The target is a DUF6894 domain-containing protein from Methylobacteriaceae.

Target sequence: MARYRFHATNGYACVFDAQGKDIRVPARLVRRADEVAQAVMSSLDDQEDWSQWHVSVHDLSGRRVLVKPFVSG

Starting nanobody, numbered sequentially along its chain: QVQLVESGGGSVQPGGSLRLSCVVSGYTISKYDHGWFRQVPGKGLEWVSGIDGKNGTTYYADSVKGRFTISQDNAKNTVYLQMNSLKPEDTAMYYCAALRPLGEGLFLIDYWGKGTQVTVSS

Here is the predicted structure of the unmutated complex.
Amino acid sequence: MARYRFHATNGYACVFDAQGKDIRVPARLVRRADEVAQAVMSSLDDQEDWSQWHVSVHDLSGRRVLVKPFVSG
Amino acid sequence: QVQLVESGGGSVQPGGSLRLSCVVSGYTISKYDHGWFRQVPGKGLEWVSGIDGKNGTTYYADSVKGRFTISQDNAKNTVYLQMNSLKPEDTAMYYCAALRPLGEGLFLIDYWGKGTQVTVSS
């Protein structure tokens, strides 16, 4: 089990994950990334273009381990 | 009209201490959240610490827990970062930011200061 931070950005705006989340199995990283994307979309303006947003998942050393777009093709 | 002005940076030896200040104008700090971020040239922005302006709850990155303390003085409309036991890896430009909480520990960065340089070296 390790802790990861789930940040979100479109290149202009930045959402920081100050708390992070403990993830027991690596496959759950994708599920949490989707949860963060949903939280951001529900909290910000409905008129935002989500196609440029992604979740960037980092371990505690700062290494990026996953990048997931808000909107899947 | 909104301004966040950082100060208190400088050069110190390892093990030393500095206190950063972020003087805010244009709004009342007790109604909003604030945080400190840092950036080493050529590296990405790193979150350091945050404070909930309404209830005073504080948050820290693991790399600074036990060494740094964020606080605020509502009468002076100022946010502070007390940095103790400084290490060379703490060398960075430090920025104060106004934050909007989105829940679950997620924060949108609304406004930034110009930064104050902290250098830790022998």
């Amino acid at each position: 089990m390790a802790r990861y931070r789930f940040h979100a950005t479109n290149g202009y705006a930045c959402v920081f994950d100050a708390q992070g989340k403990d993830i027991r199995v690596p496959a759950r990283l994708v599920r949490r990334a989707d949860e963060v994307a949903q939280a951001v979309m529900s909290s910000l303006d409905d008129q935002e273009d989500w196609s440029q947003w992604h979740v960037s998942v980092h371990d505690l050393s700062g290494r990026r381990v996953l990048v997931k777009p808000f909107v899947s093709g | 009209q909104v301004q966040l002005v950082e100060s208190g940076g400088g050069s110190v030896q390892p093990g030393g201490s500095l206190r950063l200040s972020c003087v805010v104008s244009g709004y009342t700090i007790s109604k909003y959240d604030h945080g400190w971020f840092r950036q080493v040239p050529g590296k990405g922005l790193e979150w350091v610490s945050g404070i909930d302006g309404k209830n005073g709850t504080t948050y820290y990155a693991d790399s600074v827990k036990g060494r740094f303390t964020i606080s605020q003085d509502n009468a002076k409309n100022t946010v502070y970062l007390q940095m103790n036991s400084l290490k060379p890896e703490d060398t960075a430009m430090y920025y104060c930011a106004a934050l909007r909480p989105l829940g679950e520990g997620l924060f949108l960065i609304d406004y930034w200061g110009k930064g104050t340089q902290v250098t830790v070296s022998s």

All structures and binding effects described here come from a model, and none is an experimental measurement.

Tighter or looser binding after the swaps E104D and F107L in the nanobody's CDR3 loop?

Prediction: Tighter. D104 keeps the salt bridge that E104 makes with R32 on a target helix, using a shorter side chain. L107, like the aromatic F107 before it, rests against target A18 and forms a backbone hydrogen bond with target F16. The unchanged contacts do not explain the gain, and neither swap can be credited alone. This design becomes the parent sequence, the best so far and the base for further swaps.

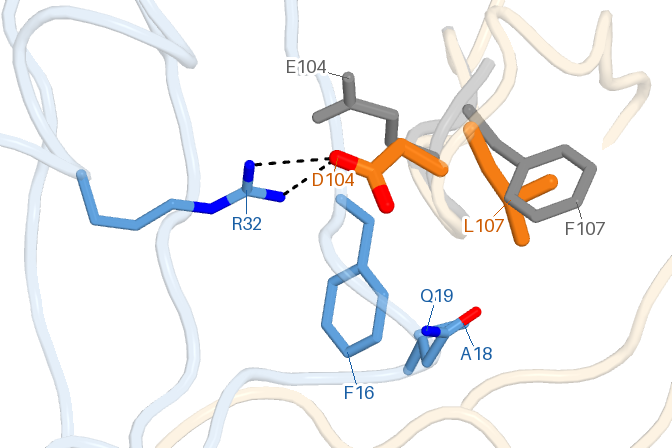
E104D and F107L near target F16, A18 and R32, with old side chains in gray, new ones in orange and target residues in blue. Throughout, dashed lines are the polar contacts of just the one model drawn; the text goes by what most predictions agree on, which may be fewer bonds.

Does pairing L106E with L107R in CDR3 help or harm binding?

Prediction: It harms it greatly. In the parent sequence, L106 lies against target D17 and V36, and L107 against A18. With both leucines replaced by charged residues, the model finds no reliable bound arrangement. Burying charge is costly, and E106 could also repel D17, but the separate effects are unknown.

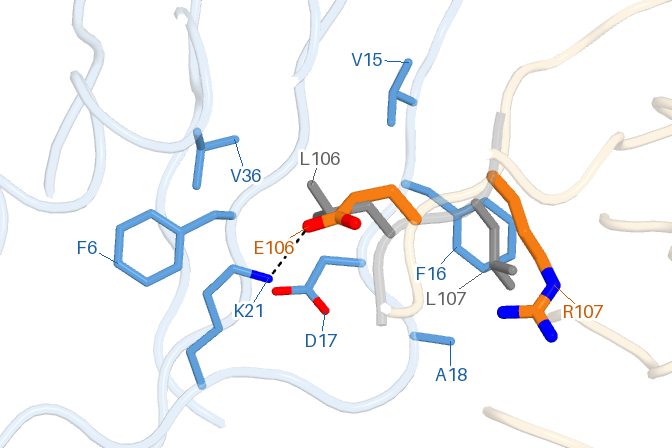
L106E and L107R, shown with target F16, D17, A18 and V36.

In terms of binding, is L106K an improvement or a regression over the parent sequence?

Prediction: A regression. The lysine keeps the leucine's contacts with target D17 and V36, reaches V15 and forms a salt bridge with D17, while binder L102 gains a contact with target L44. However, the new positive charge sits close to target R32. That repulsion, along with the cost of partly burying a charge, may outweigh the added contacts.

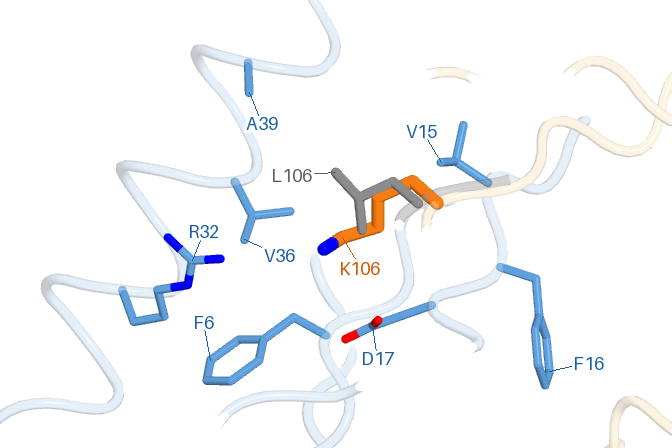
L106K among target V15, D17, R32 and V36.

Imagine a design that differs from the parent sequence only by L106V. How would its affinity compare?

Prediction: Much lower affinity. The model can no longer place the nanobody with confidence. Valine is hydrophobic like leucine, but it is shorter and branches closer to the backbone, so it may be unable to fill the space between the target's strand at D17 and its helix at V36.

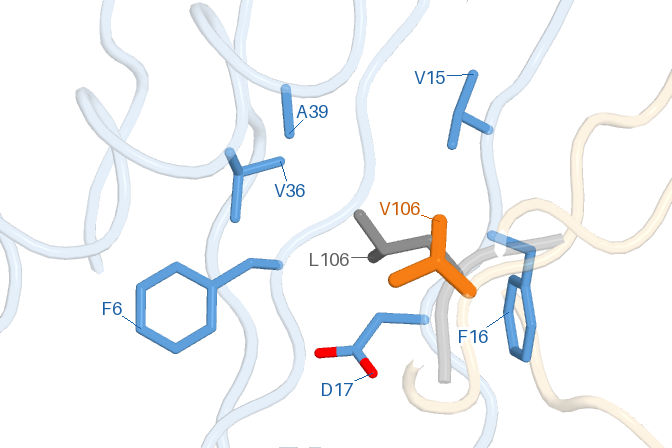
L106V beside target V15, D17 and V36.

Tighter or looser binding after I109H, farther along CDR3?

Prediction: Far looser. I109 makes a backbone hydrogen bond with C14 in a target strand and also nestles against that residue. With histidine, no dependable complex emerges. Its flat, polar ring is probably a poor substitute for a branched aliphatic side chain that favors strand geometry.

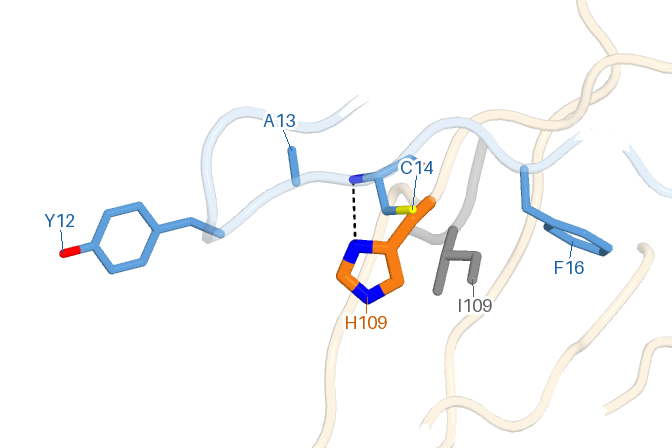
I109H with target A13, C14 and F16.

Put plainly, does L106Y help or harm binding?

Prediction: It does a great deal of harm. Tyrosine touches target D17 and V36, as leucine does, and adds V15, but the salt bridge between binder D104 and target R32 disappears. The bulky ring may shift this part of the loop. With the lysine and valine designs, this suggests that position 106 needs leucine's size and shape as well as its lack of charge.

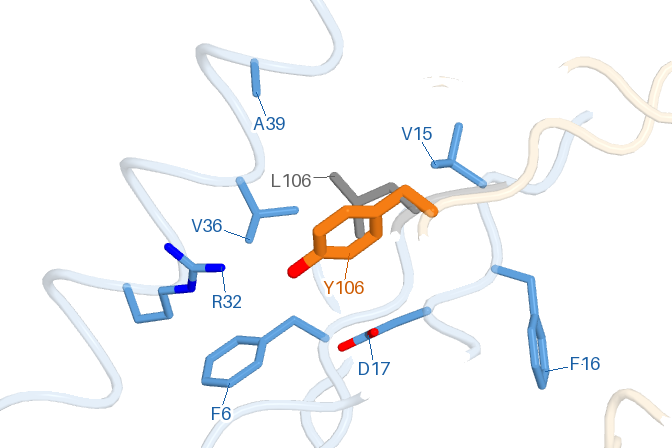
L106Y with target V15, D17, R32 and V36.

Is the I109F design a step forward or back from the parent sequence?

Prediction: A large step back. Phenylalanine keeps the position nonpolar, yet the model cannot settle on a binding mode, so nothing confirms that isoleucine's contacts with target C14 survive. Polarity alone is therefore unlikely to explain the histidine result. Both rings may simply be the wrong shape for this spot.

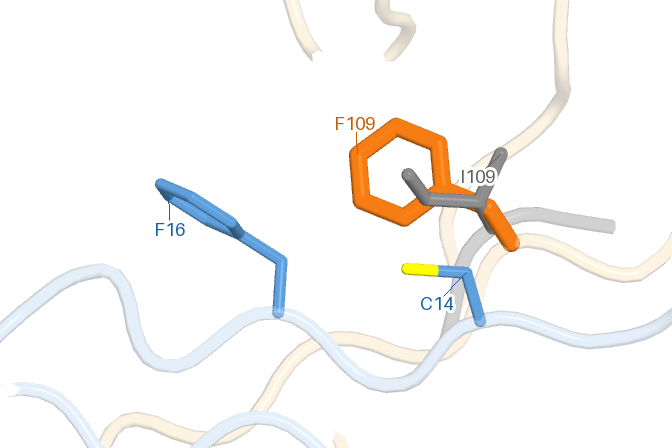
I109F next to target C14 and F16.

Suppose the only change to the parent sequence is L107V. What happens to affinity?

Prediction: It falls. Valine preserves the backbone hydrogen bond with target F16, but its side chain now leans on F16 and gives up leucine's contact with A18. The shorter residue seems to lack the reach to cover A18, and the new contact apparently does not compensate.

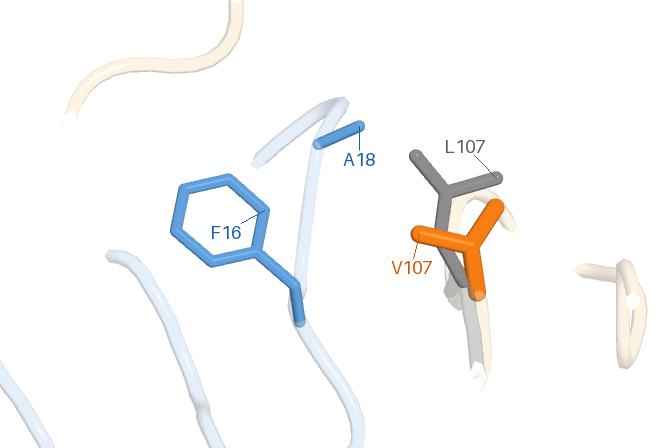
L107V alongside target F16 and A18.

Tighter or looser binding after I109R?

Prediction: Much looser. A long, flexible, positively charged side chain replaces the compact isoleucine at target C14, and the modelled complex becomes uncertain. Histidine, phenylalanine and arginine differ widely in chemistry, but all lack isoleucine's branch next to the backbone, which may help hold this stretch against the target strand.

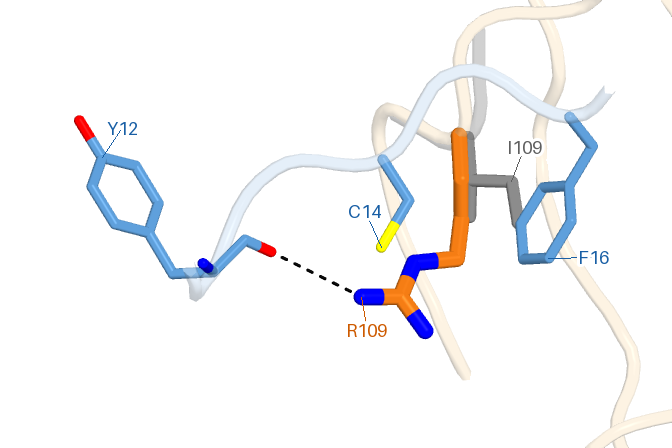
I109R near target Y12, C14 and F16.

Does combining G105Q with I109R help or harm binding?

Prediction: It harms it severely. In the parent sequence, the backbone of G105 hydrogen-bonds with that of target A18, and I109 does the same with C14. The double swap yields no trustworthy placement. Glycine may permit a turn that glutamine resists, but I109R alone is already highly damaging in the model, so this design says little about position 105.

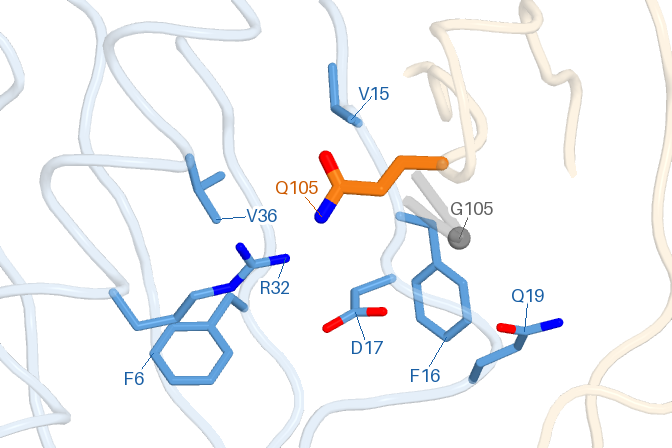
The G105Q swap with target D17, Q19, R32 and V36.

For binding, are L106Y and I109F together an improvement or a regression?

Prediction: A major regression. Aromatic rings replace both the leucine at target D17 and V36 and the isoleucine at target C14, leaving the model unsure how the two proteins meet. Each swap fares very poorly alone, and there is no sign that either makes room for the other.

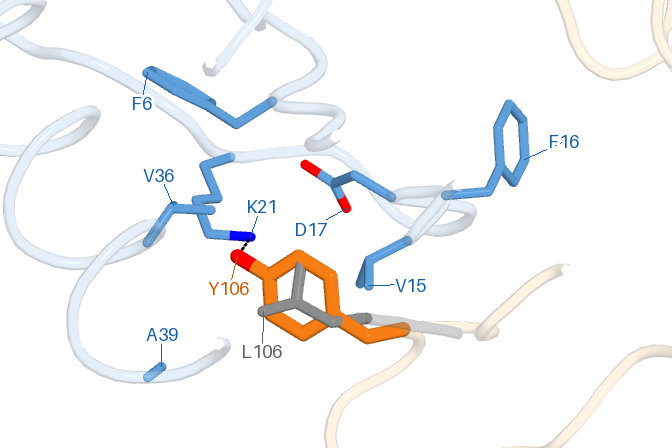
The L106Y swap with target V15, D17 and V36.

Picture the parent sequence with just L99I, near the start of CDR3. How would its affinity compare?

Prediction: Higher affinity. Neither leucine nor isoleucine makes a lasting contact with the target here, so the contacts offer no explanation. One possibility is that isoleucine supports the loop's bound shape from within the nanobody. I99 joins D104 and L107 in the parent sequence.

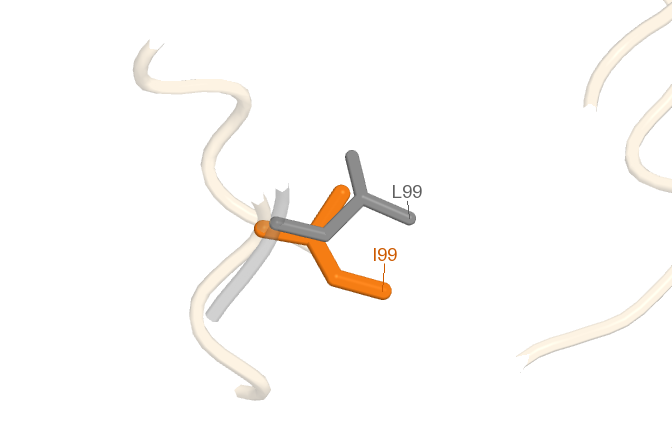
L99I, with no target residue close enough to be drawn.

Tighter or looser binding after L108I in CDR3?

Prediction: Neither, really. In the current parent sequence, L108 contacts target V15. Isoleucine contacts target L44 instead, and binder L102 also loses touch with V15. Rearranging nonpolar contacts with a side chain of equal size appears to be an even trade, and the parent sequence keeps L108.

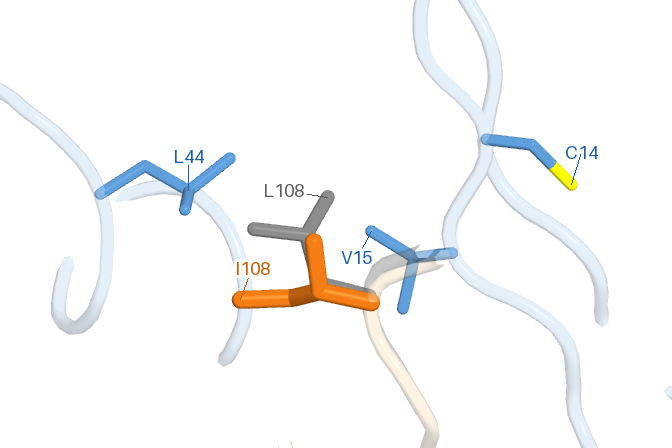
L108I with target C14, V15 and L44.

Is L102T, also in CDR3, a help or a harm to binding?

Prediction: A serious harm. L102 spans V15 on the target's strand and S43 on its helix. Threonine still touches S43 and gains a hydrogen bond to it involving the backbone, but no longer reaches V15. The polar bond is probably poor payment for the hydrophobic coverage that the longer leucine provides.

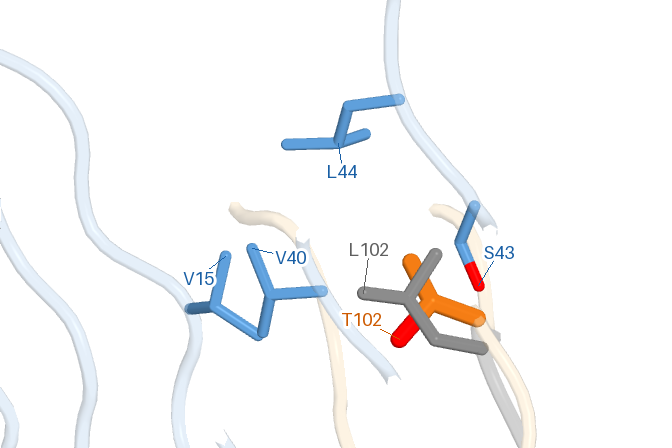
L102T among target V15, V40, S43 and L44.

In binding terms, is L108F an improvement or a regression over the parent sequence?

Prediction: An improvement. Where leucine touches only target V15, phenylalanine covers A13, V15 and L44. Elsewhere, binder R100 forms a salt bridge with target D46, L102 meets L44, and I109 closes up against C14. The larger ring seems to fill this nonpolar patch and seat the surrounding loop more snugly. F108 is carried into the parent sequence.

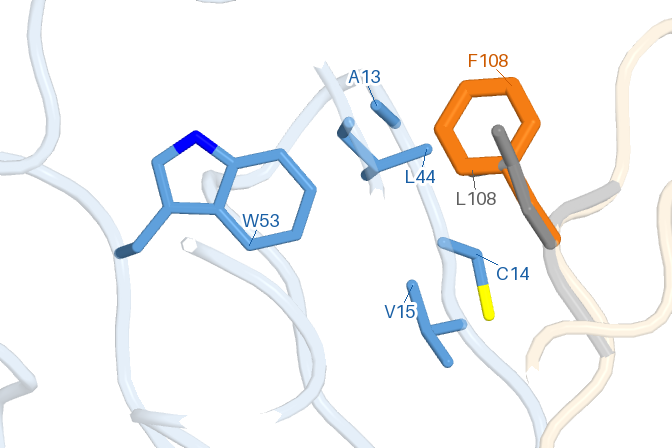
L108F with target A13, V15, L44 and W53.

Imagine a design that differs from the parent sequence by L107F and F108L. How would its affinity compare?

Prediction: Far lower affinity. F107 keeps leucine's contact with target A18 and the backbone bond with F16, but L108 retreats to V15 alone. The R100 salt bridge with target D46 goes, as do the contacts of L102 with L44 and I109 with C14. These losses mirror the gains from L108F, suggesting that the ring belongs at 108, though L107F may add to the decline.

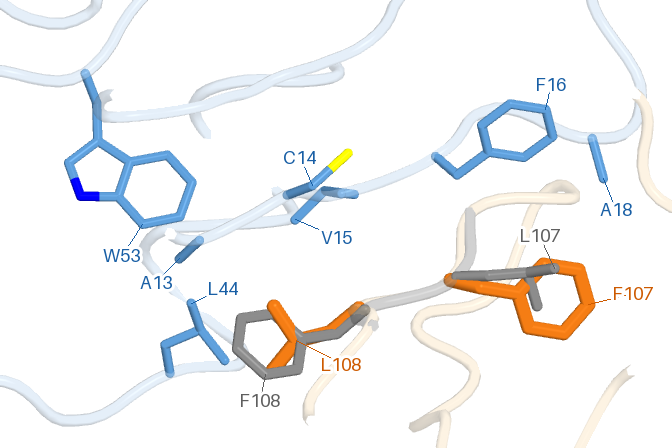
L107F and F108L with target A13, V15, F16, A18 and L44.

Tighter or looser binding after F108R?

Prediction: Looser. Arginine still touches target V15 but loses the ring's contacts with A13 and L44. Binder R100 no longer pairs with target D46, and the side chain of I109 comes away from C14. Size alone seems insufficient, since a flexible, charged residue covers this nonpolar patch less well than a broad hydrophobic ring.

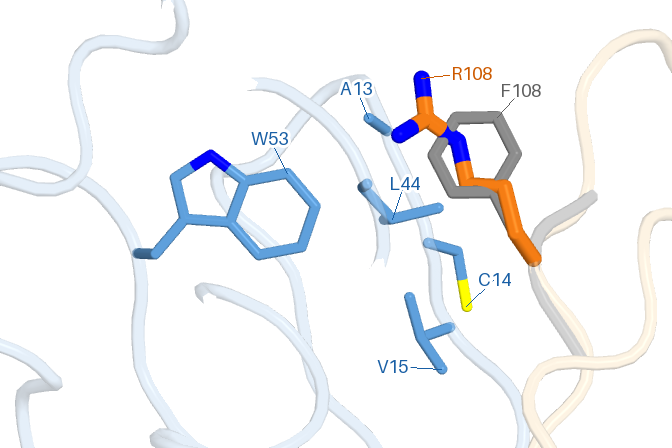
F108R beside target A13, V15, L44 and W53.

The best design overall carries L99I, E104D, F107L and L108F. It is predicted to bind far better than the starting nanobody, and the model is confident about its interface.

Final sequence: QVQLVESGGGSVQPGGSLRLSCVVSGYTISKYDHGWFRQVPGKGLEWVSGIDGKNGTTYYADSVKGRFTISQDNAKNTVYLQMNSLKPEDTAMYYCAAIRPLGDGLLFIDYWGKGTQVTVSS

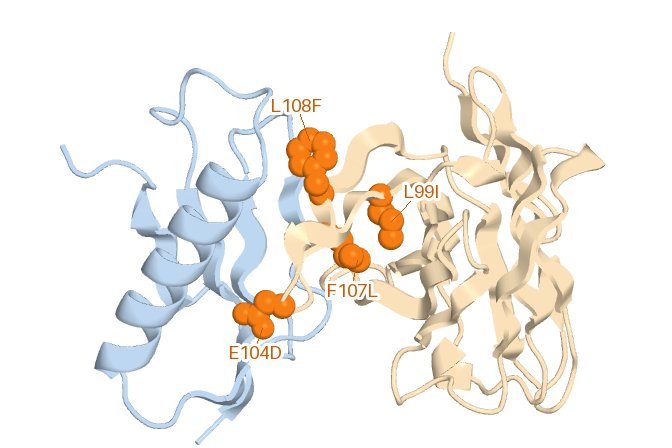
The final complex, with the target in pale blue, the binder in pale orange and side chains that differ from the start as orange spheres.

What does this target want from a binder?

The predictions favor a CDR3 that runs alongside the target's strand, with backbone hydrogen bonds from binder G105, L107 and I109 to target A18, F16 and C14. Framework residues F37, L45 and W47 gather around target F16, while binder D104 and R100 form salt bridges with target R32 and D46.

The modelled fit depends on nonpolar side chains of particular shapes. It favors leucine at 102 to cover target V15, S43 and L44, leucine at 106 between D17 and V36, and leucine at 107 to reach A18. Phenylalanine suits 108, over A13, V15 and L44, and isoleucine suits 109, against C14 and F16. Isoleucine is also preferred at 99, without lasting target contact.

The predictions argue against shortening the leucines at 102, 106 or 107, and against rings at 106 or 109. They also disfavor positive charge at 106, 108 or 109, even where it brings a new salt bridge.